Mutating a nanobody against a DUF5085 family protein

The target is a DUF5085 family protein from Lactobacillaceae: MVGYEQAITEKNVIEYKCIADMDMMNEAFQDFAQTIKDAGYTPVKSIFYANGGEIDQTENIPLQIFVPVAEDYHGKLPENFIYRSYFQIRHLLSVRVKGMTNLDFARGLEKLGQAVLETGDLEDPNTPTFFVFHELNGEIYTDISVGLQRRWED

The starting nanobody, numbered sequentially along its chain, is: QVQLVESGGGSVQAGGSLRLSCAASGSISSIKYYAWFRQAPGKGREGVAVIGDNGIYADAVKGRFTISQDNAKNTLYLQMNSLKPEDTAMYYCAADKALLLVPGGWLLDVMDYWGQGTQVTVSS

Predicted starting complex, target first:
């Protein structure tokens, strides 16, 4: 299932930018979540993230890790943490896959690549690939999204 | 504040069953997810099962464990069947308003509220 003209819209989002190897992802997410809670912020939705790396990249991956929180900004965030009162990324082409394993992501990315070609639009190189997790009726789903360039001539 | 109190742990031989209970009290109206975690000796704490509307399970326990809740009694249960020696661990009840997941993995070991744990020992 492919979603056109999708968006990610959240309030009170804390973002963390880092460089990580693939095998250190669990530790990076754990440290992020713990840091947020220790700073007095309360996650209200699941963590989502953006992968800025190349296809098949396993080392030195630029990551952005995000979580919506309940609180307005009240400080106490370490370096490389950014609080945003409003976060929105639009013009996304998205696929939903069941699960959250690397194999599930690979299947989704394949479908997404085919869908980009079918649109006839160009992928926006300045928008990283987003991964958003959902729990629905006891199943975990992942929405995988890329940005499409807007067409200005028409 | 939320308090979580586990009970029902004990010793059982492989193949046996146990049911764990977790009584939740306090400001629980904001809690959306209840979970069981476990920690074996010398290992990190890992998620076993989580429930919002329906249960979601770690691969190691699918088909053997069932998470459930009785909202009228504010009680969470873990029914553990076909127990194996590798299920030996301290089992913790946990609660949060968000489901915190890690890509390529499972539940993060970062919950707002934790019980003190109940020991489960499965002998050969």
């Amino acid at each position: 299932m492919v979603g056109y003209e999708q968006a990610i819209t959240e309030k009170n989002v804390i973002e963390y930018k880092c460089i990580a190897d693939m095998d250190m992802m669990n530790e990076a997410f754990q440290d992020f979540a713990q840091t947020i809670k220790d700073a007095g912020y309360t996650p209200v939705k699941s963590i989502f993230y953006a992968n800025g790396g190349e296809i098949d990249q396993t080392e030195n991956i630029p990551l952005q890790i995000f979580v919506p929180v309940a609180e307005d900004y009240h400080g106490k965030l370490p370096e490389n943490f950014i609080y945003r009162s409003y976060f929105q990324i639009r013009h996304l082409l998205s696929v939903r896959v069941k699960g959250m394993t690397n194999l599930d992501f690979a299947r989704g990315l394949e479908k997404l690549g085919q869908a980009v070609l079918e649109t006839g639009d160009l992928e926006d190189p300045n928008t990283p690939t987003f991964f958003v997790f959902h729990e629905l009726n006891g199943e975990i789903y992942t929405d995988i999204s890329v940005g499409l360039q807007r067409r200005w001539e028409d | 504040q939320v308090q979580l109190v586990e009970s029902g742990g004990g010793s059982v031989q492989a193949g046996g069953s146990l049911r764990l209970s977790c009584a939740a009290s306090g400001s629980i109206s904001s809690i959306k997810y209840y979970a069981w975690f476990r920690q074996a000796p010398g290992k990190g704490r890992e998620g076993v099962a989580v429930i919002g509307d329906n249960g979601i399970y770690a691969d190691a326990v699918k088909g053997r464990f069932t998470i459930s809740q009785d909202n009228a009694k504010n009680t969470l249960y873990l029914q553990m069947n076909s127990l194996k020696p590798e299920d030996t661990a301290m089992y913790y009840c946990a609660a949060d308003k968000a489901l915190l997941l890690v890509p390529g993995g499972w539940l993060l070991d970062v919950m707002d509220y934790w019980g003190q744990g109940t020991q489960v020992t499965v002998s050969s």

All structures and binding effects described here are computed, and confirming them would take experiments.

The first mutant carries Asn54→Gln in the binder's CDR2, where the asparagine rests against target Asn137. The mutation is predicted to be beneficial, and this design becomes the incumbent, the best so far and the basis for the next mutant. Gln54 keeps the contact, while binder Tyr33 gains a hydrogen bond to target Glu135. The longer amide may help indirectly, by letting neighboring loops settle differently.

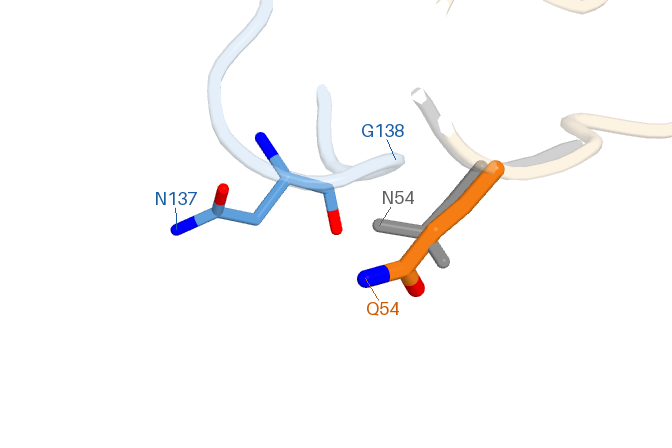
Asn54→Gln is shown with the old side chain in gray, the new one in orange, and target Asn137 and Gly138 in blue. Dashes in these pictures mark polar contacts in a single prediction; some don't hold up in repeat predictions, and the text doesn't count them.

Tyr33→Lys replaces the CDR1 tyrosine that bonds to target Glu135. This is predicted to be strongly deleterious. Lysine forms a salt bridge with the glutamate, but binder Ala98 loses target Lys45, and binder Leu99 loses target Ser46 and Glu135. A complementary charge apparently cannot replace the ring's shape and rigidity.

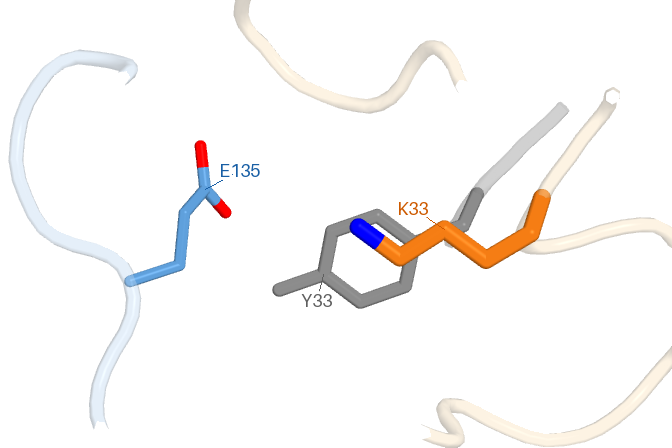
Tyr33→Lys is shown beside target Glu135.

Ala98→Val and Gly105→Ser come together in CDR3. Ala98 lies against target Pro43, Val44 and Lys45, while Gly105 only grazes target Met100. The pair is predicted to be beneficial, and both enter the incumbent. Valine covers the same residues as alanine, and serine adds a hydrogen bond to target Asn26. Binder Leu101 gains a backbone hydrogen bond to target Ser46, while binder Gly104 loses one to target Met100. This mutant alone cannot apportion the credit.

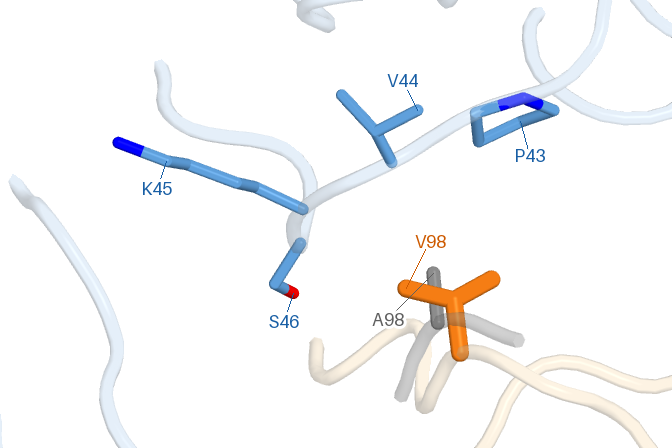
Ala98→Val is shown with target Pro43, Val44, Lys45 and Ser46.

Ser105→Gly removes the hydroxyl that bonds to target Asn26 and leaves binder Val98 in place. The reversion is predicted to be deleterious, so serine stays. Glycine again makes little contact, and the return of the backbone bond between binder Gly104 and target Met100 does not compensate. Serine therefore contributes in its own right, probably through its hydrogen bond.

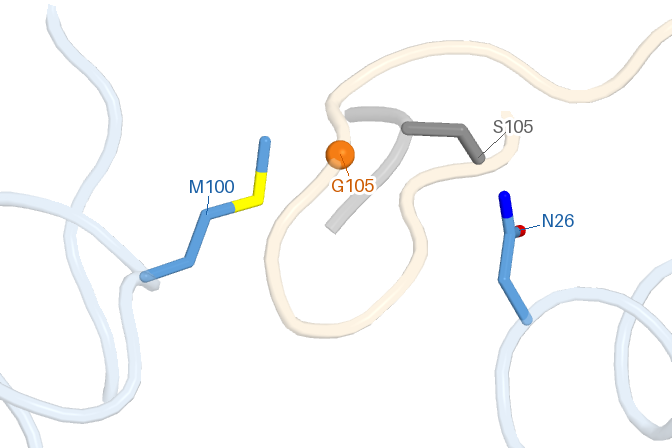
Ser105→Gly is shown with target Asn26 and Met100.

Leu101→Ile reshapes a CDR3 side chain nestled against target Met100, Phe133, His134 and Ile140. The predicted effect is neutral, and the incumbent keeps leucine. Isoleucine retains the backbone bond to target Ser46 and most of the packing, trading target His134 for Glu135. This largely hydrophobic patch seems to accept either branching pattern.

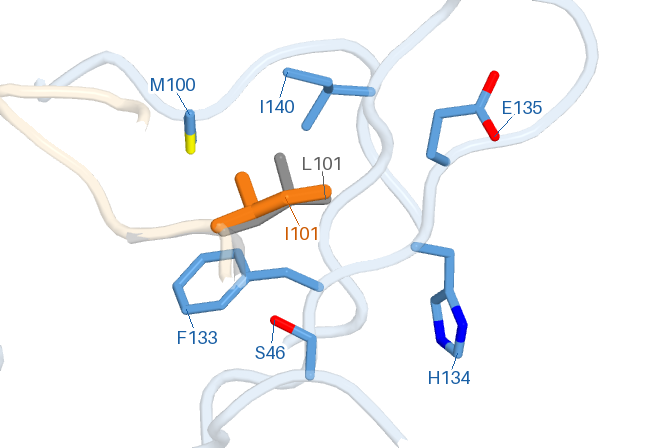
Leu101→Ile is shown among target Ser46, Met100, Phe133, His134, Glu135 and Ile140.

Asp112→Glu lengthens the CDR3 acid that forms a salt bridge with target Lys37. It is predicted to be neutral and is not kept. Glutamate hardly reaches the lysine, and binder Gln54 leaves target Asn137, suggesting that neither contact is essential. Salt bridges often add little when water competes for both charges.

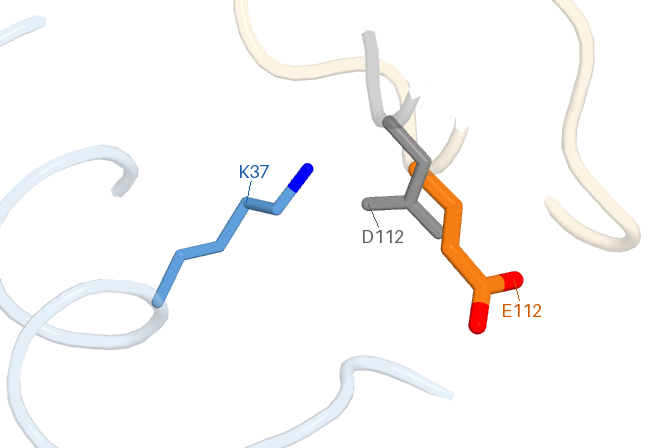
Asp112→Glu is shown beside target Lys37.

Leu101→Ser puts a small polar residue where leucine meets target Met100, Phe133, His134 and Ile140. Here the prediction is strongly deleterious. Serine keeps the backbone bond to target Ser46, but of those four partners it touches only Met100. Binder Ser105 also loses its bond to target Asn26. Since isoleucine is tolerated, the likely requirement is hydrophobic bulk.

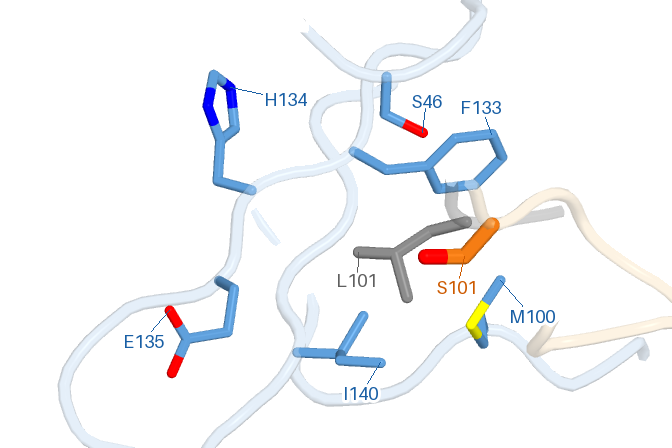
Leu101→Ser is shown among target Ser46, Met100, Phe133, His134, Glu135 and Ile140.

Gly104→Asn adds a side chain where CDR3 just brushes target Asn26 and Met100. The mutation is predicted to be strongly deleterious. Asparagine nevertheless makes a backbone hydrogen bond with target Met100 and bonds to target Asn102, so the contacts do not explain the result. The loop may need a conformation that only glycine adopts easily.

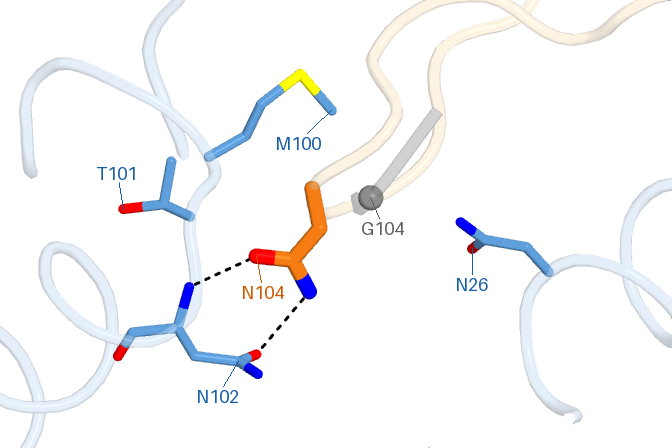
Gly104→Asn is shown with target Asn26, Met100, Thr101 and Asn102.

Leu99→Ser shrinks a CDR3 residue that leans on target Glu135. With the change predicted to be neutral, the incumbent stands. Serine scarcely touches target Ser46, and binder Tyr33 loses its hydrogen bond, while binder Ser105 and Asp109 adjust their bonds to target Asn26 and Gln30. The leucine's packing appears dispensable.

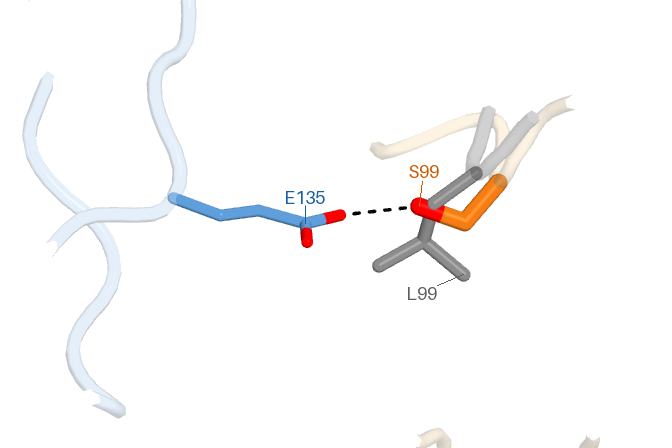
Leu99→Ser is shown beside target Glu135.

Ser105→His swaps the hydroxyl bonded to target Asn26 for an imidazole ring. A deleterious effect is predicted. Histidine rests against that asparagine without bonding to it. Like the glycine mutant, this suggests that a well-placed hydrogen bond is what serine offers.

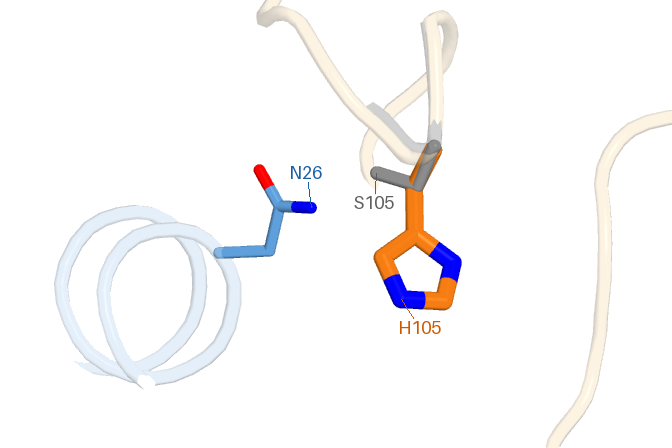
Ser105→His is shown beside target Asn26.

Gly55→Asp introduces an acid into CDR2, where glycine has only a glancing contact with target Gly138. This is predicted to be strongly deleterious. Aspartate gains no partner, and binder Tyr33 and Leu99 both lose target Glu135. Repulsion from that glutamate or strain in the loop could be responsible.

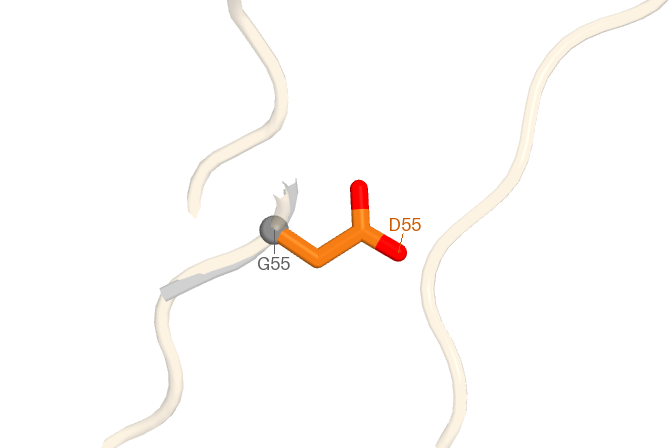
Gly55→Asp is shown with no target residue near enough to be drawn.

Leu100→Gln places an amide in CDR3 where leucine lies against target Ser46. Predicted to be beneficial, it joins the incumbent. Glutamine keeps that contact and hydrogen-bonds to the backbone of target Lys45 and Ile47. Binder Val102 also gains packing against target Ile47, and binder Met111 a backbone bond to target Lys37. The amide probably satisfies polar backbone groups in this target loop, which leucine cannot do.

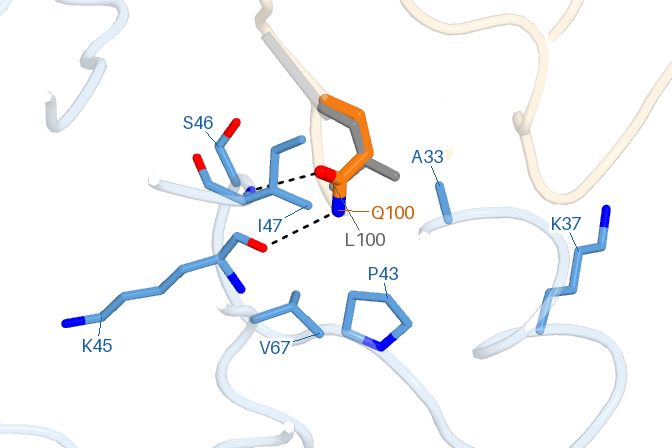
Leu100→Gln is shown with target Ala33, Lys37, Pro43, Lys45, Ser46, Ile47 and Val67.

Leu108→Tyr enlarges a CDR3 residue that sits on Phe29 and Gln30 of a target helix. The predicted effect is strongly deleterious. Tyrosine touches the same pair, but binder Pro103 and Ser105 both lose hydrogen bonds to target Asn26. The larger ring may push the loop out of position.

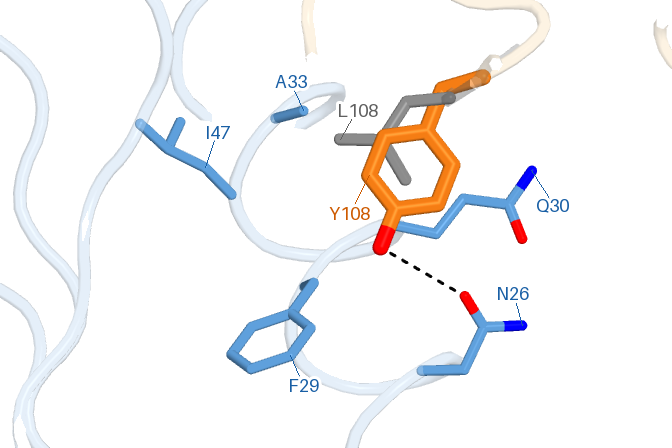
Leu108→Tyr is shown with target Asn26, Phe29, Gln30, Ala33 and Ile47.

Tyr33→Arg exchanges the CDR1 ring bonded to target Glu135 for a long, positively charged side chain. It is predicted to be strongly deleterious. The mutant cannot be placed reliably on the target, so its contacts are unknown. Together with lysine, it suggests that a flexible cation is a poor substitute for this tyrosine.

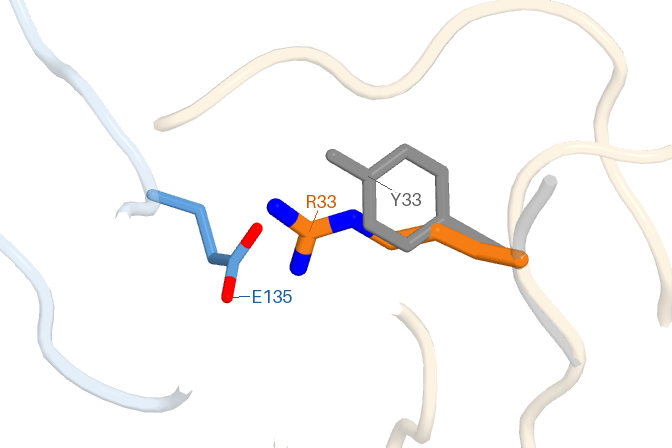
Tyr33→Arg is laid onto the earlier design's pose, beside target Glu135.

Pro103→Gly removes a CDR3 ring surrounded by target Phe29, Tyr49, Phe105 and Phe133, at a residue whose backbone bonds to target Asn26. A strongly deleterious effect is predicted. Glycine loses that bond and makes only faint contacts. Proline likely both fills this aromatic pocket and stiffens the loop.

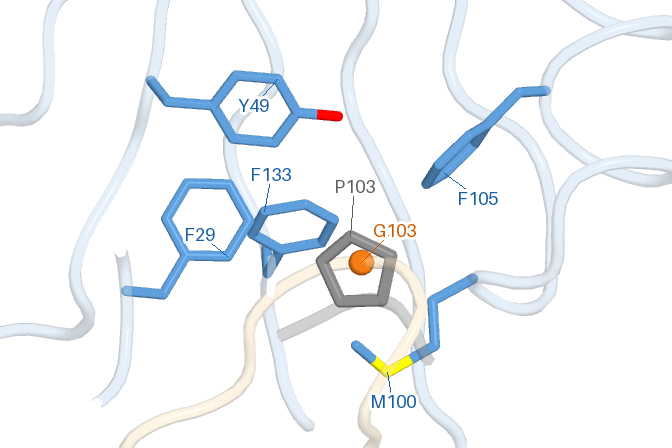
Pro103→Gly is shown among target Phe29, Tyr49, Met100, Phe105 and Phe133.

Leu99→Asn alters a leucine that now only skims target Ser46 and Glu135. The mutation is predicted to be strongly deleterious. Asparagine bonds to target Glu135, but binder Leu101, Ser105 and Met111 lose contacts with target His134, Asn26 and Lys37, respectively. Serine is tolerated here in an earlier incumbent, so polarity alone is an unlikely cause. The new bond may instead pull CDR3 out of register.

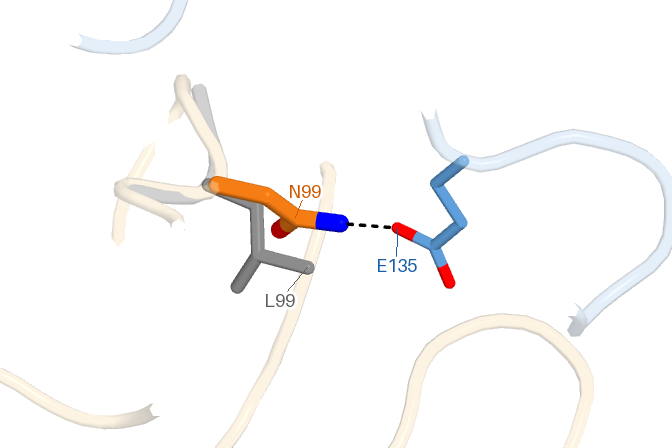
Leu99→Asn is shown beside target Glu135.

Trp106→Lys replaces a CDR3 indole that rests on target Ile140. This is predicted to be deleterious, and tryptophan stays. Lysine merely grazes target Asn26, while binder Leu101 loses target Phe133 and His134. The indole may both cover hydrophobic surface and brace its neighbors.

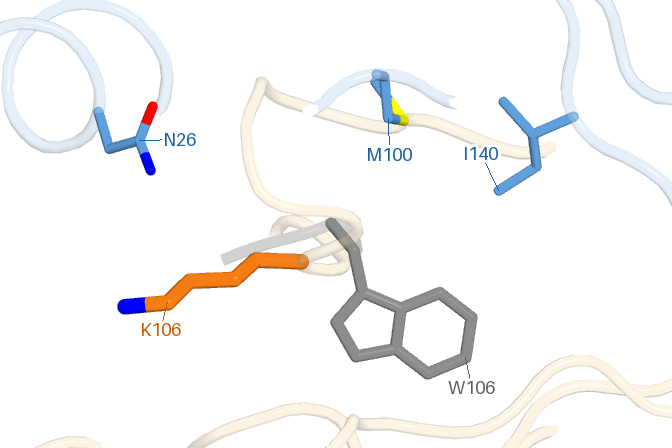
Trp106→Lys is shown with target Asn26, Met100 and Ile140.

The best design overall carries Asn54→Gln, Ala98→Val, Leu100→Gln and Gly105→Ser. Together they are predicted to be strongly beneficial relative to the start, and the interface is modelled with confidence.

Its sequence is: QVQLVESGGGSVQAGGSLRLSCAASGSISSIKYYAWFRQAPGKGREGVAVIGDQGIYADAVKGRFTISQDNAKNTLYLQMNSLKPEDTAMYYCAADKVLQLVPGSWLLDVMDYWGQGTQVTVSS

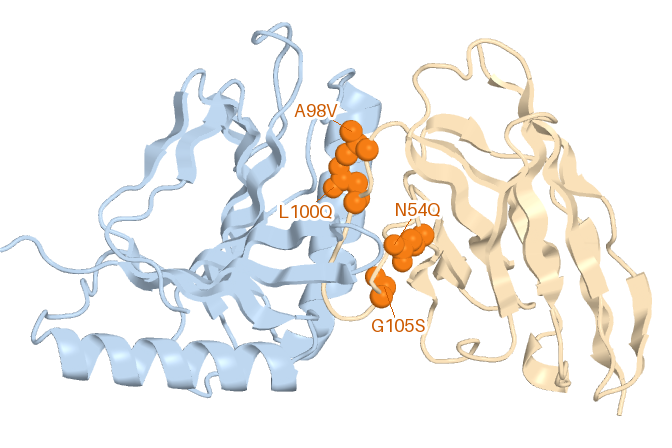
The final complex is shown with the target in pale blue, the binder in pale orange, and side chains that differ from the start as orange spheres.

For this target, the predictions favor a CDR3 with closely fitted hydrophobic anchors: Pro103 in the aromatic pocket, leucine or isoleucine at 101 against target Met100, Phe133 and Ile140, Trp106 on target Ile140, and Leu108 on the helix. Around these they favor Gln100 bonding to the target's backbone and Ser105 bonding to target Asn26. Outside CDR3, they prefer tyrosine at binder position 33 and glutamine at 54. The separate value of binder Val98 is unresolved, and position 112 accepts either acid.

The predictions argue against shrinking the binder's anchors, placing tyrosine at 108, putting a positive charge at 33 or 106, or replacing Gly55 with aspartate or Gly104 with asparagine. Binder position 99 tolerates serine but disfavors asparagine, a reminder that a new hydrogen bond need not improve predicted binding when the surrounding fit suffers.